# Side-chain replacements in a minibinder against the ferric uptake regulator

The target is the ferric uptake regulator from Mollicutes.

Target sequence: MIHLSKTQQTKYKQIVEKLKLKKIRLTDIRSIVIKMLIVSDHLTIQQIINNLESEINNINVMSVYNTIDLLLKEHIVFANTFNGKDISYEIAADKSVHLKCDDCLKVIHLDDKSIENYHFLELLDLCEKNGIKLSHFKIEGHGYCLECSSKENK

Starting binder sequence: NEEEIFLIELKIIISIAKEQEGIYDMQVFNLPKVLFQNASEKQREKIREEFKKNGLDKLLSIVEKVSQ

Folding the sequences together gives this model.
């Protein structure tokens, strides 16, 4: 049984309404997968299957594929390779920023609330001038954390 | 069930690549790279087979080159 906070319940309802508007049926598997991705930072396919097996007997692994493929195509979920070893899946925020240090490989997810309040109007205007009205986006920044930069300078 | 997970991820990666229709972004390139690098030789042959079936020969060539 997956427990959702009030904020997580709001996100869940928004996703369900998006699916409803596109006449996409909300199956039990789809509901459970969406909920587990909302409560987690990111999950691998193995983790998704393991969590589903705690809720449902005899999971059809093709149902897992069909669910993830659908959520990717609807831009509800993104796939990532944060550690270079695993493919993981996360709920797409409308705007998100991840930063990676190329030396120590730490990854920082900038606070979604801070990013929500940040003004991206110039980016949105530029994209529209190039023929695309952005509905959502993810920024992946690469650089060197202050610790690694300090070691380079002594 | 490691083989089942591998096959699911291969199908997802192919679906993403076909949706992009030649547009190269981080997901289209990095996902198959990670899958190929972690794959056994038997699994790599399966990747080659499925990519060729789906018209992804150029992407496969790039992935194999950077995995050497």
């Amino acid at each position: 049984m997956i427990h959702l906070s009030k904020t997580q319940q709001t996100k869940y309802k928004q996703i369900v309404e998006k699916l409803k508007l596109k006449k996409i049926r909300l199956t039990d598997i789809r509901s459970i997968v969406i909920k587990m991705l909302i409560v987690s930072d990111h999950l691998t396919i193995q983790q998704i299957i393991n969590n589903l097996e705690s809720e449902i007997n005899n999971i059809n692994v093709m149902s897992v594929y069909n669910t993830i493929d659908l959520l990717l195509k609807e831009h509800i979920v993104f796939a990532n390779t944060f550690n270079g070893k695993d493919i993981s899946y996360e709920i797409a925020a409308d705007k998100s920023v991840h930063l990676k240090c190329d030396d120590c490989l730490k990854v920082i997810h900038l606070d979604d609330k801070s990013i929500e309040n940040y003004h991206f109007l110039e980016l949105l205007d530029l994209c529209e001038k190039n023929g695309i009205k952005l509905s959502h986006f993810k920024i992946e920044g690469h650089g060197y954390c202050l610790e690694c930069s300090s070691k380079e300078n002594k | 069930n490691e083989e089942e997970i591998f096959l699911i991820e291969l199908k997802i990666i192919i679906s993403i690549a076909k949706e992009q229709e030649g547009i190269y972004d981080m997901q289209v390139f990095n996902l198959p790279k990670v899958l190929f690098q972690n794959a056994s030789e038997k699994q790599r042959e399966k990747i080659r087979e499925e990519f060729k079936k789906n018209g992804l020969d150029k992407l496969l060539s790039i992935v194999e080159k950077v995995s050497q």

All structures and binding changes described here are computed predictions, not measurements.

## I13L/V34Q

The starting design is the first template, the best design so far, on which each variant is built. Its I13, in helix 1, touches target I87, while V34, in helix 2, rests against target loop residues T81 and G84 to I87.

The predicted binding outlook for I13L/V34Q is strongly negative. No reliable bound arrangement emerges, so contacts cannot show which replacement is responsible. Neither is kept.

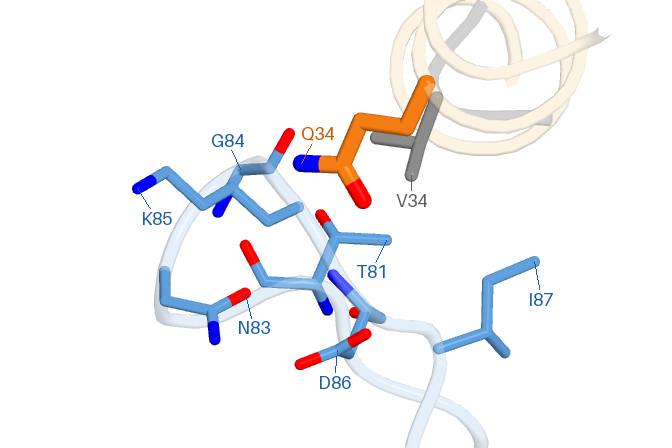
V34Q overlaid on the template's pose near target T81 and N83 to I87, with the old side chain gray, the new one orange and target residues blue. In every panel, a dashed line is a polar contact in that particular model; the description keeps to bonds found in a majority of the models.

## E4R/I12E

Binder E4 touches target V61, and binder I12 sits against target Y65, I68 and Y89.

With E4R/I12E, predicted binding comes out far weaker than for the template, which stays. The variant cannot be placed with confidence. Burying a charge among aromatic and aliphatic side chains is probably costly, though E4R may contribute.

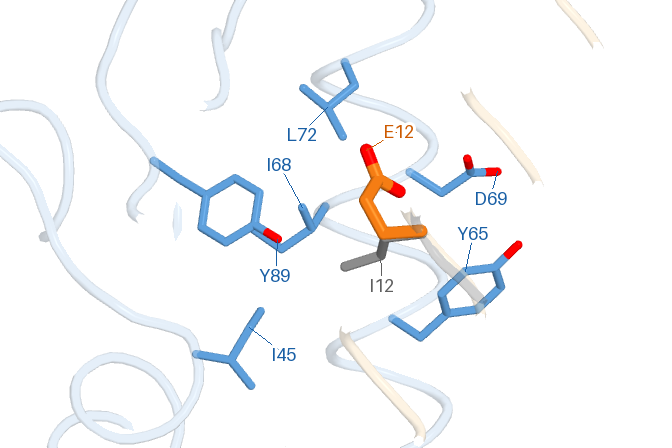
I12E overlaid on the template's pose, near target Y65, I68 and Y89.

## Q27A/V34Q

In binder helix 2, Q27 only grazes target strand residues F78 and A79, while V34 lies against the target loop.

When you put Q27A/V34Q into the binder, predicted affinity falls sharply, and the pair is dropped. The pose is again uncertain. Two poor variants now share V34Q, which casts suspicion on it without isolating it.

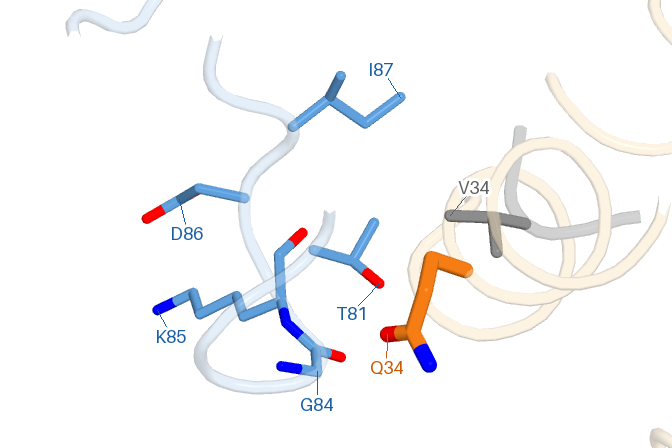
V34Q beside target T81 and G84 to I87.

## S15P/L31N

Binder S15 hydrogen-bonds to target D69, and binder L31 leans on target A79 and I87.

For S15P/L31N, the computed verdict is very unfavorable, so the template stands. There is no dependable pose, but both replacements are plausible liabilities: proline removes a hydroxyl and can distort helix 1, while asparagine brings a polar amide to a nonpolar patch.

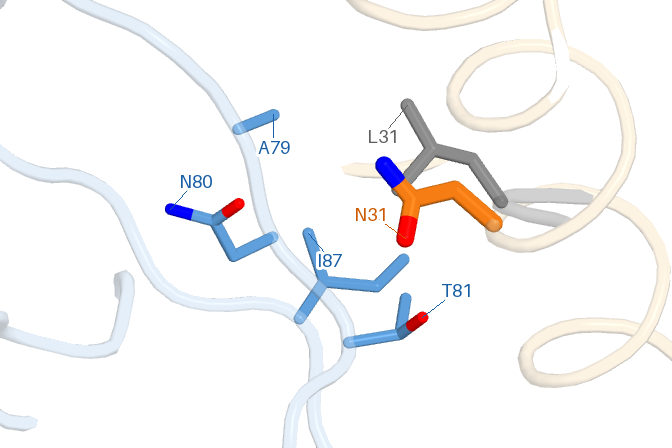
L31N overlaid on the template's pose, near target A79, T81 and I87.

## I16Q/L31M

Binder I16, in helix 1, contacts target L72, while binder L31 meets target A79 and I87.

Introducing I16Q/L31M raises the binder's predicted affinity, and this variant becomes the template. Q16 still touches L72 and adds a hydrogen bond to target D69, while M31 keeps both of leucine's partners. Binder Q27 and N38 gain contacts with the target strand and loop, although binder I12 and I13 loosen from target Y89 and I87, respectively. The new hydrogen bond and methionine's flexibility may both help.

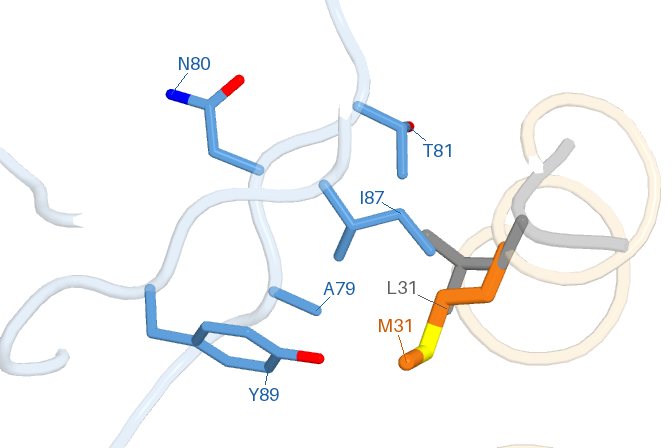
L31M among target A79, I87 and Y89.

## K11H/I12V

In binder helix 1, K11 lies along target M62 and Y65, and I12 touches target Y65 and I68.

With K11H/I12V, the binder is expected to bind much less tightly, and neither replacement is kept. H11 retains Y65 but loses M62, while V12 keeps both partners. The shorter side chains may cover this target helix less completely.

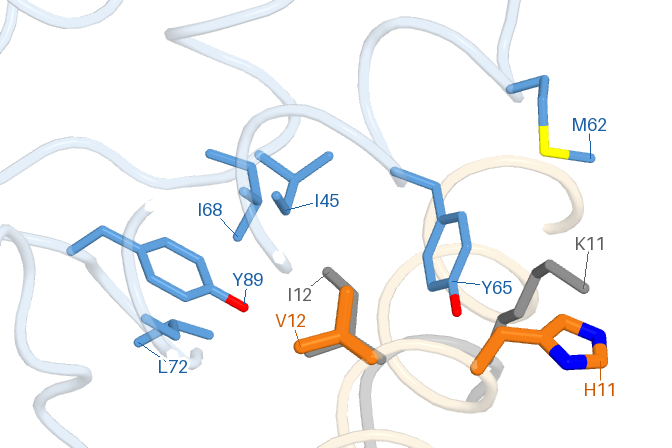
K11H/I12V facing target M62, Y65 and I68.

## I5V/V34Q

Binder I5, early in helix 1, touches target I45 and Q46. Binder V34 now contacts target T81, G84, D86 and I87.

The predicted outlook for I5V/V34Q is negative, leaving the template unchanged. V5 keeps its partners. Q34 hydrogen-bonds to the D86 backbone and touches target K85 but loses I87, and binder N38 stops resting on K85. The polar bond may be a poor trade for nonpolar contact.

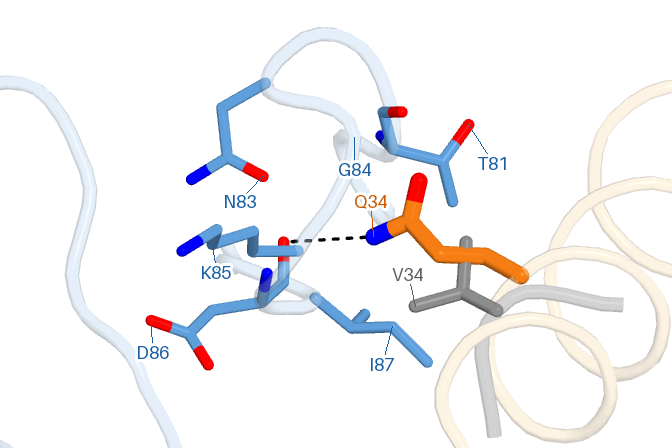
V34Q with target T81, K85, D86 and I87.

## Q27F/V34H

Binder Q27 now lies against target F78 and A79 and hydrogen-bonds to the A79 backbone. Binder V34 sits against the target loop.

With Q27F/V34H, modelled binding comes out far weaker than for the template, and the pair is discarded. F27 cannot make that side-chain hydrogen bond and only brushes A79, while binder N30 loses target T81. H34 keeps valine's partners and bonds to the backbone of target G84 and K85, so added hydrogen bonds need not mean a better design.

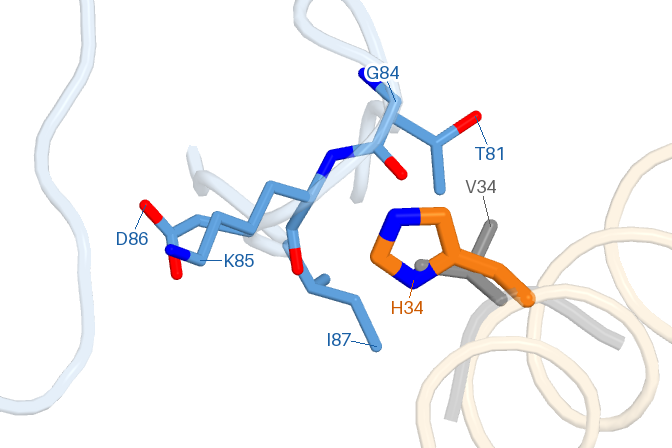
V34H beside target T81 and G84 to I87.

## S15N/V34L

In this template, S15 hydrogen-bonds to both target D69 and K73, and V34 has its usual loop contacts.

When you put S15N/V34L into the binder, computed affinity drops steeply, so the template stays. N15 bonds to target Y65 instead, and L34 trades target D86 for K85. Binder Q16 and N38 lose their bonds to target D69 and G84, respectively. Slightly larger side chains seem enough to disturb neighboring interactions.

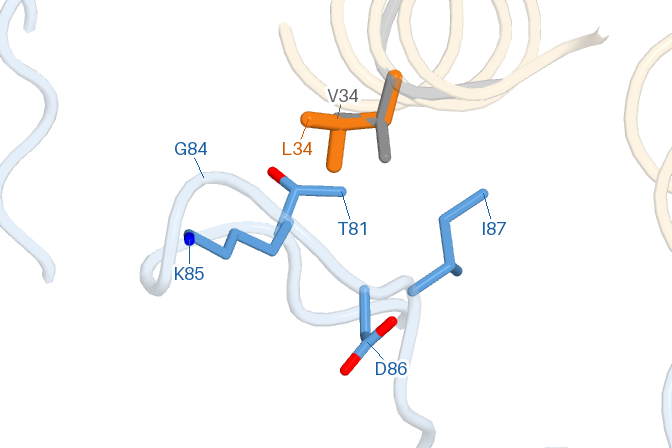
V34L near target T81 and G84 to I87, with the template overlaid on the variant's pose.

## E19R/M26Q

Binder E19, in helix 1, touches target K73, and binder M26, in helix 2, touches target E140.

For E19R/M26Q, the predicted verdict is neutral, and the template is retained. R19 still meets K73 and forms a salt bridge with target D69, but binder Q16 loses its bond to D69. Q26 makes no lasting contact. Gains and losses may roughly cancel.

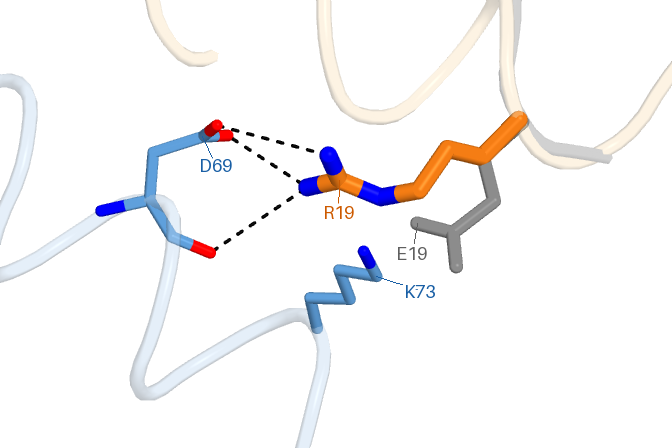
E19R with target D69 and K73.

## E19F/M31Y

Binder E19 rests against target K73, and binder M31 against target A79 and I87.

Introducing E19F/M31Y greatly lowers predicted affinity, and neither replacement carries forward. F19 still touches K73. Y31 bonds to the A79 backbone and reaches target N80 and T81 but leaves I87. Binder N30 loses T81, and binder N38 loses its bond to target G84. The rigid tyrosine ring may fit less well than methionine, though F19 could share the blame.

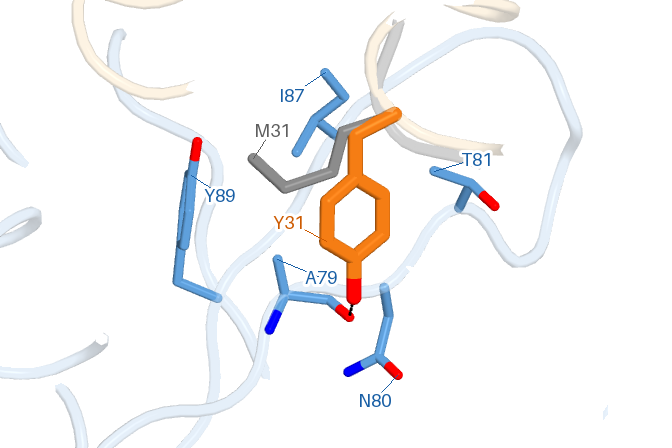
M31Y near target A79, N80, T81 and I87.

## E4I/P32A

Binder E4 touches target V61, whereas P32, in binder helix 2, has no consistent target contact.

With E4I/P32A, the binder is expected to bind much more tightly, and this variant becomes the template. I4 touches V61, A32 still has no steady partner, and binder Q16 gains a bond to the target D69 backbone. These contacts hardly explain so large a gain. Isoleucine may suit the nonpolar V61, and alanine may allow a more regular helix than proline.

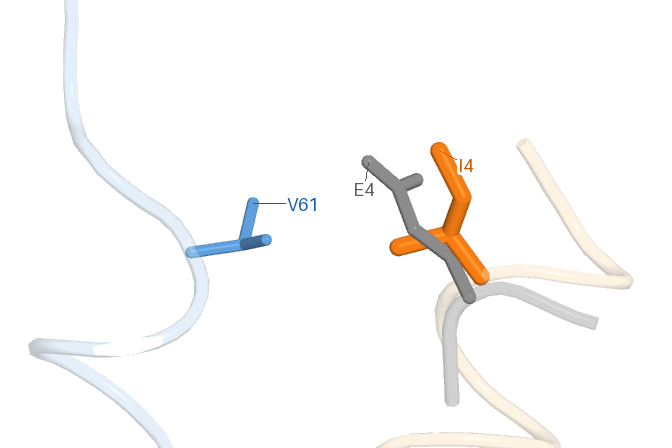
E4I beside target V61.

## E9R/V34A

Binder E9, in helix 1, spans target I45 and I87. Binder V34 also touches I87, along with neighboring loop residues.

The computed outlook for E9R/V34A is strongly negative, so the template stands. No trustworthy pose is found. Alanine may be too small to fill valine's place, and the charge reversal at position 9 may also hurt.

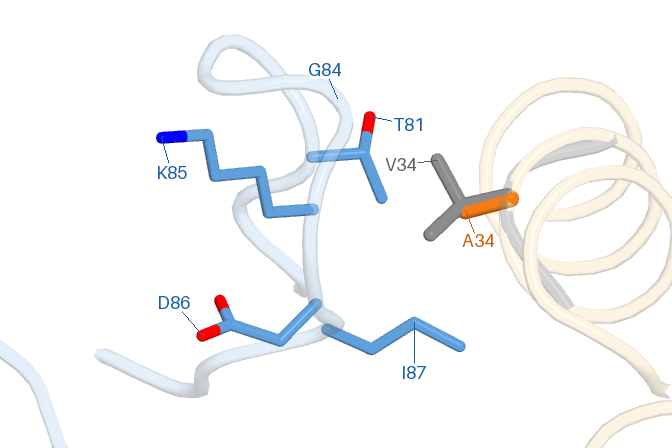
V34A overlaid on the template's pose, near target T81 and G84 to I87.

## I13V/E19D

Binder I13 only skims target I87, while binder E19 now forms a salt bridge with target K73.

With I13V/E19D, predicted binding comes out about equal to that of the template, which is kept. V13 has no stable contact, and the shorter D19 scarcely reaches K73. The lost salt bridge therefore seems to contribute little.

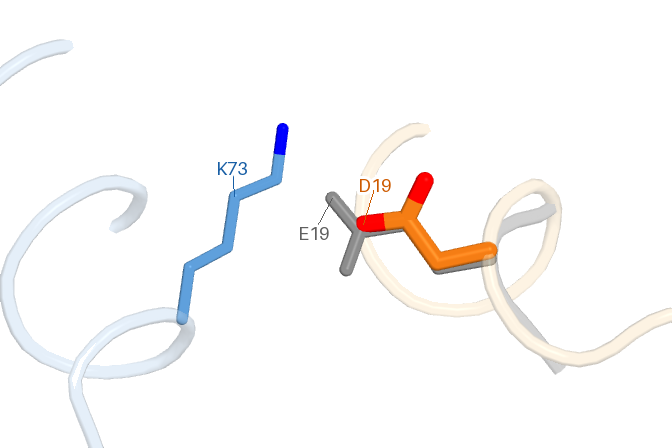
E19D beside target K73.

## I4E/M26F

Binder I4 contacts target V61, and binder M26 contacts target E140.

When you put I4E/M26F into the binder, predicted affinity roughly holds, and the template stays. Both new residues keep those partners. Restoring glutamate at little apparent cost hints that P32A supplied much of the earlier gain, although F26 could be masking a loss.

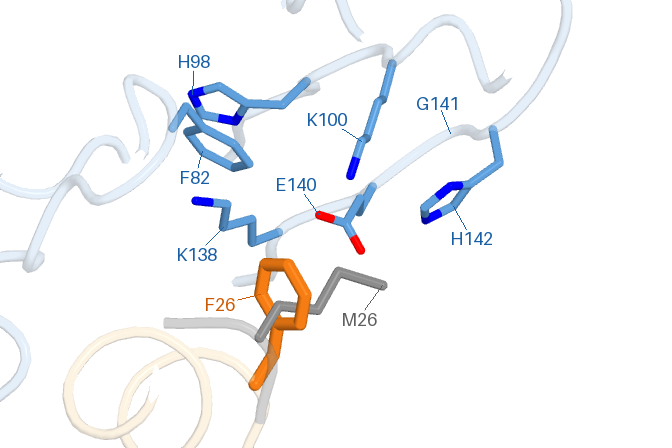
M26F near target F82, H98, E140 and H142.

## I8V/I12L

In binder helix 1, I8 nestles among target I45, V61 and Y65, and I12 meets target Y65 and I68.

For I8V/I12L, the modelled verdict is neutral, and the pair is not adopted. V8 keeps only I45, while L12 retains its partners and adds target D69. Either both conservative replacements are tolerated, or one offsets the other.

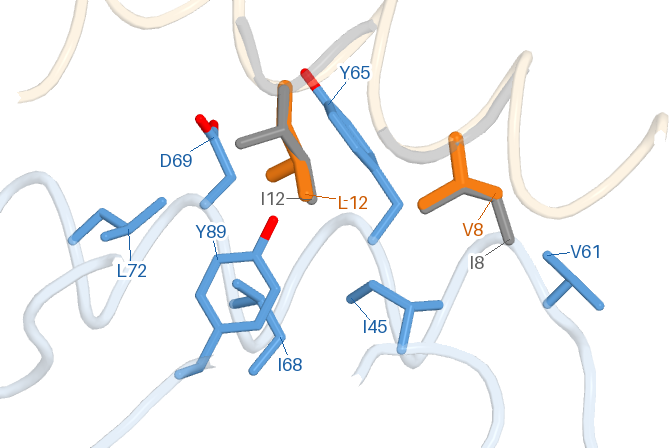
I8V/I12L among target I45, V61, Y65, I68 and D69.

## The resulting design

The best design is the start plus E4I/I16Q/L31M/P32A. It is predicted to bind far better than the start, with a confidently modelled interface.

Final binder sequence: NEEIIFLIELKIIISQAKEQEGIYDMQVFNMAKVLFQNASEKQREKIREEFKKNGLDKLLSIVEKVSQ

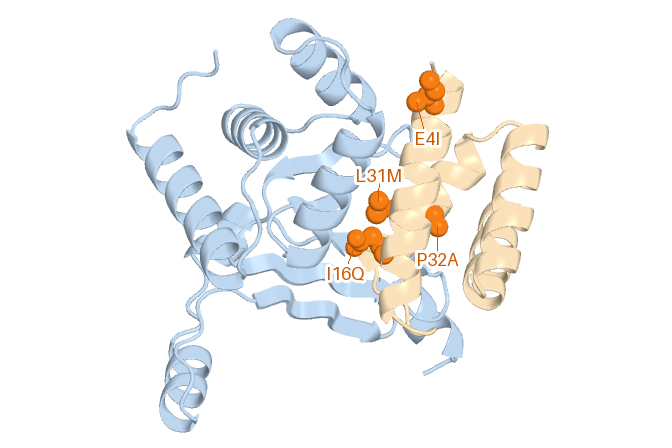
The whole final complex, with the target pale blue, the binder pale orange and the E4I/I16Q/L31M/P32A side chains as orange spheres.

## What this target wants from a binder

Because replacements came in pairs, preferences at single positions are inferences. On binder helix 1, the predictions favor aliphatic residues at 5, 8 and 12 against target I45, V61, Y65 and I68, with the long K11 reaching target M62. Beside them, the small S15 and the longer Q16 supply hydrogen bonds to target D69.

On helix 2, they favor Q27 bonding to the target A79 backbone, a flexible nonpolar residue at 31, probably alanine over proline at 32, and V34 and N38 against the target loop. Every variant replacing V34 is predicted to bind worse, whether the newcomer is smaller, larger or more polar.

Binder positions 4, 13, 19 and 26 appear to allow some variation. The predictions argue against a charge at 12, proline or asparagine at 15, asparagine or tyrosine at 31 and, most consistently, giving up valine at 34.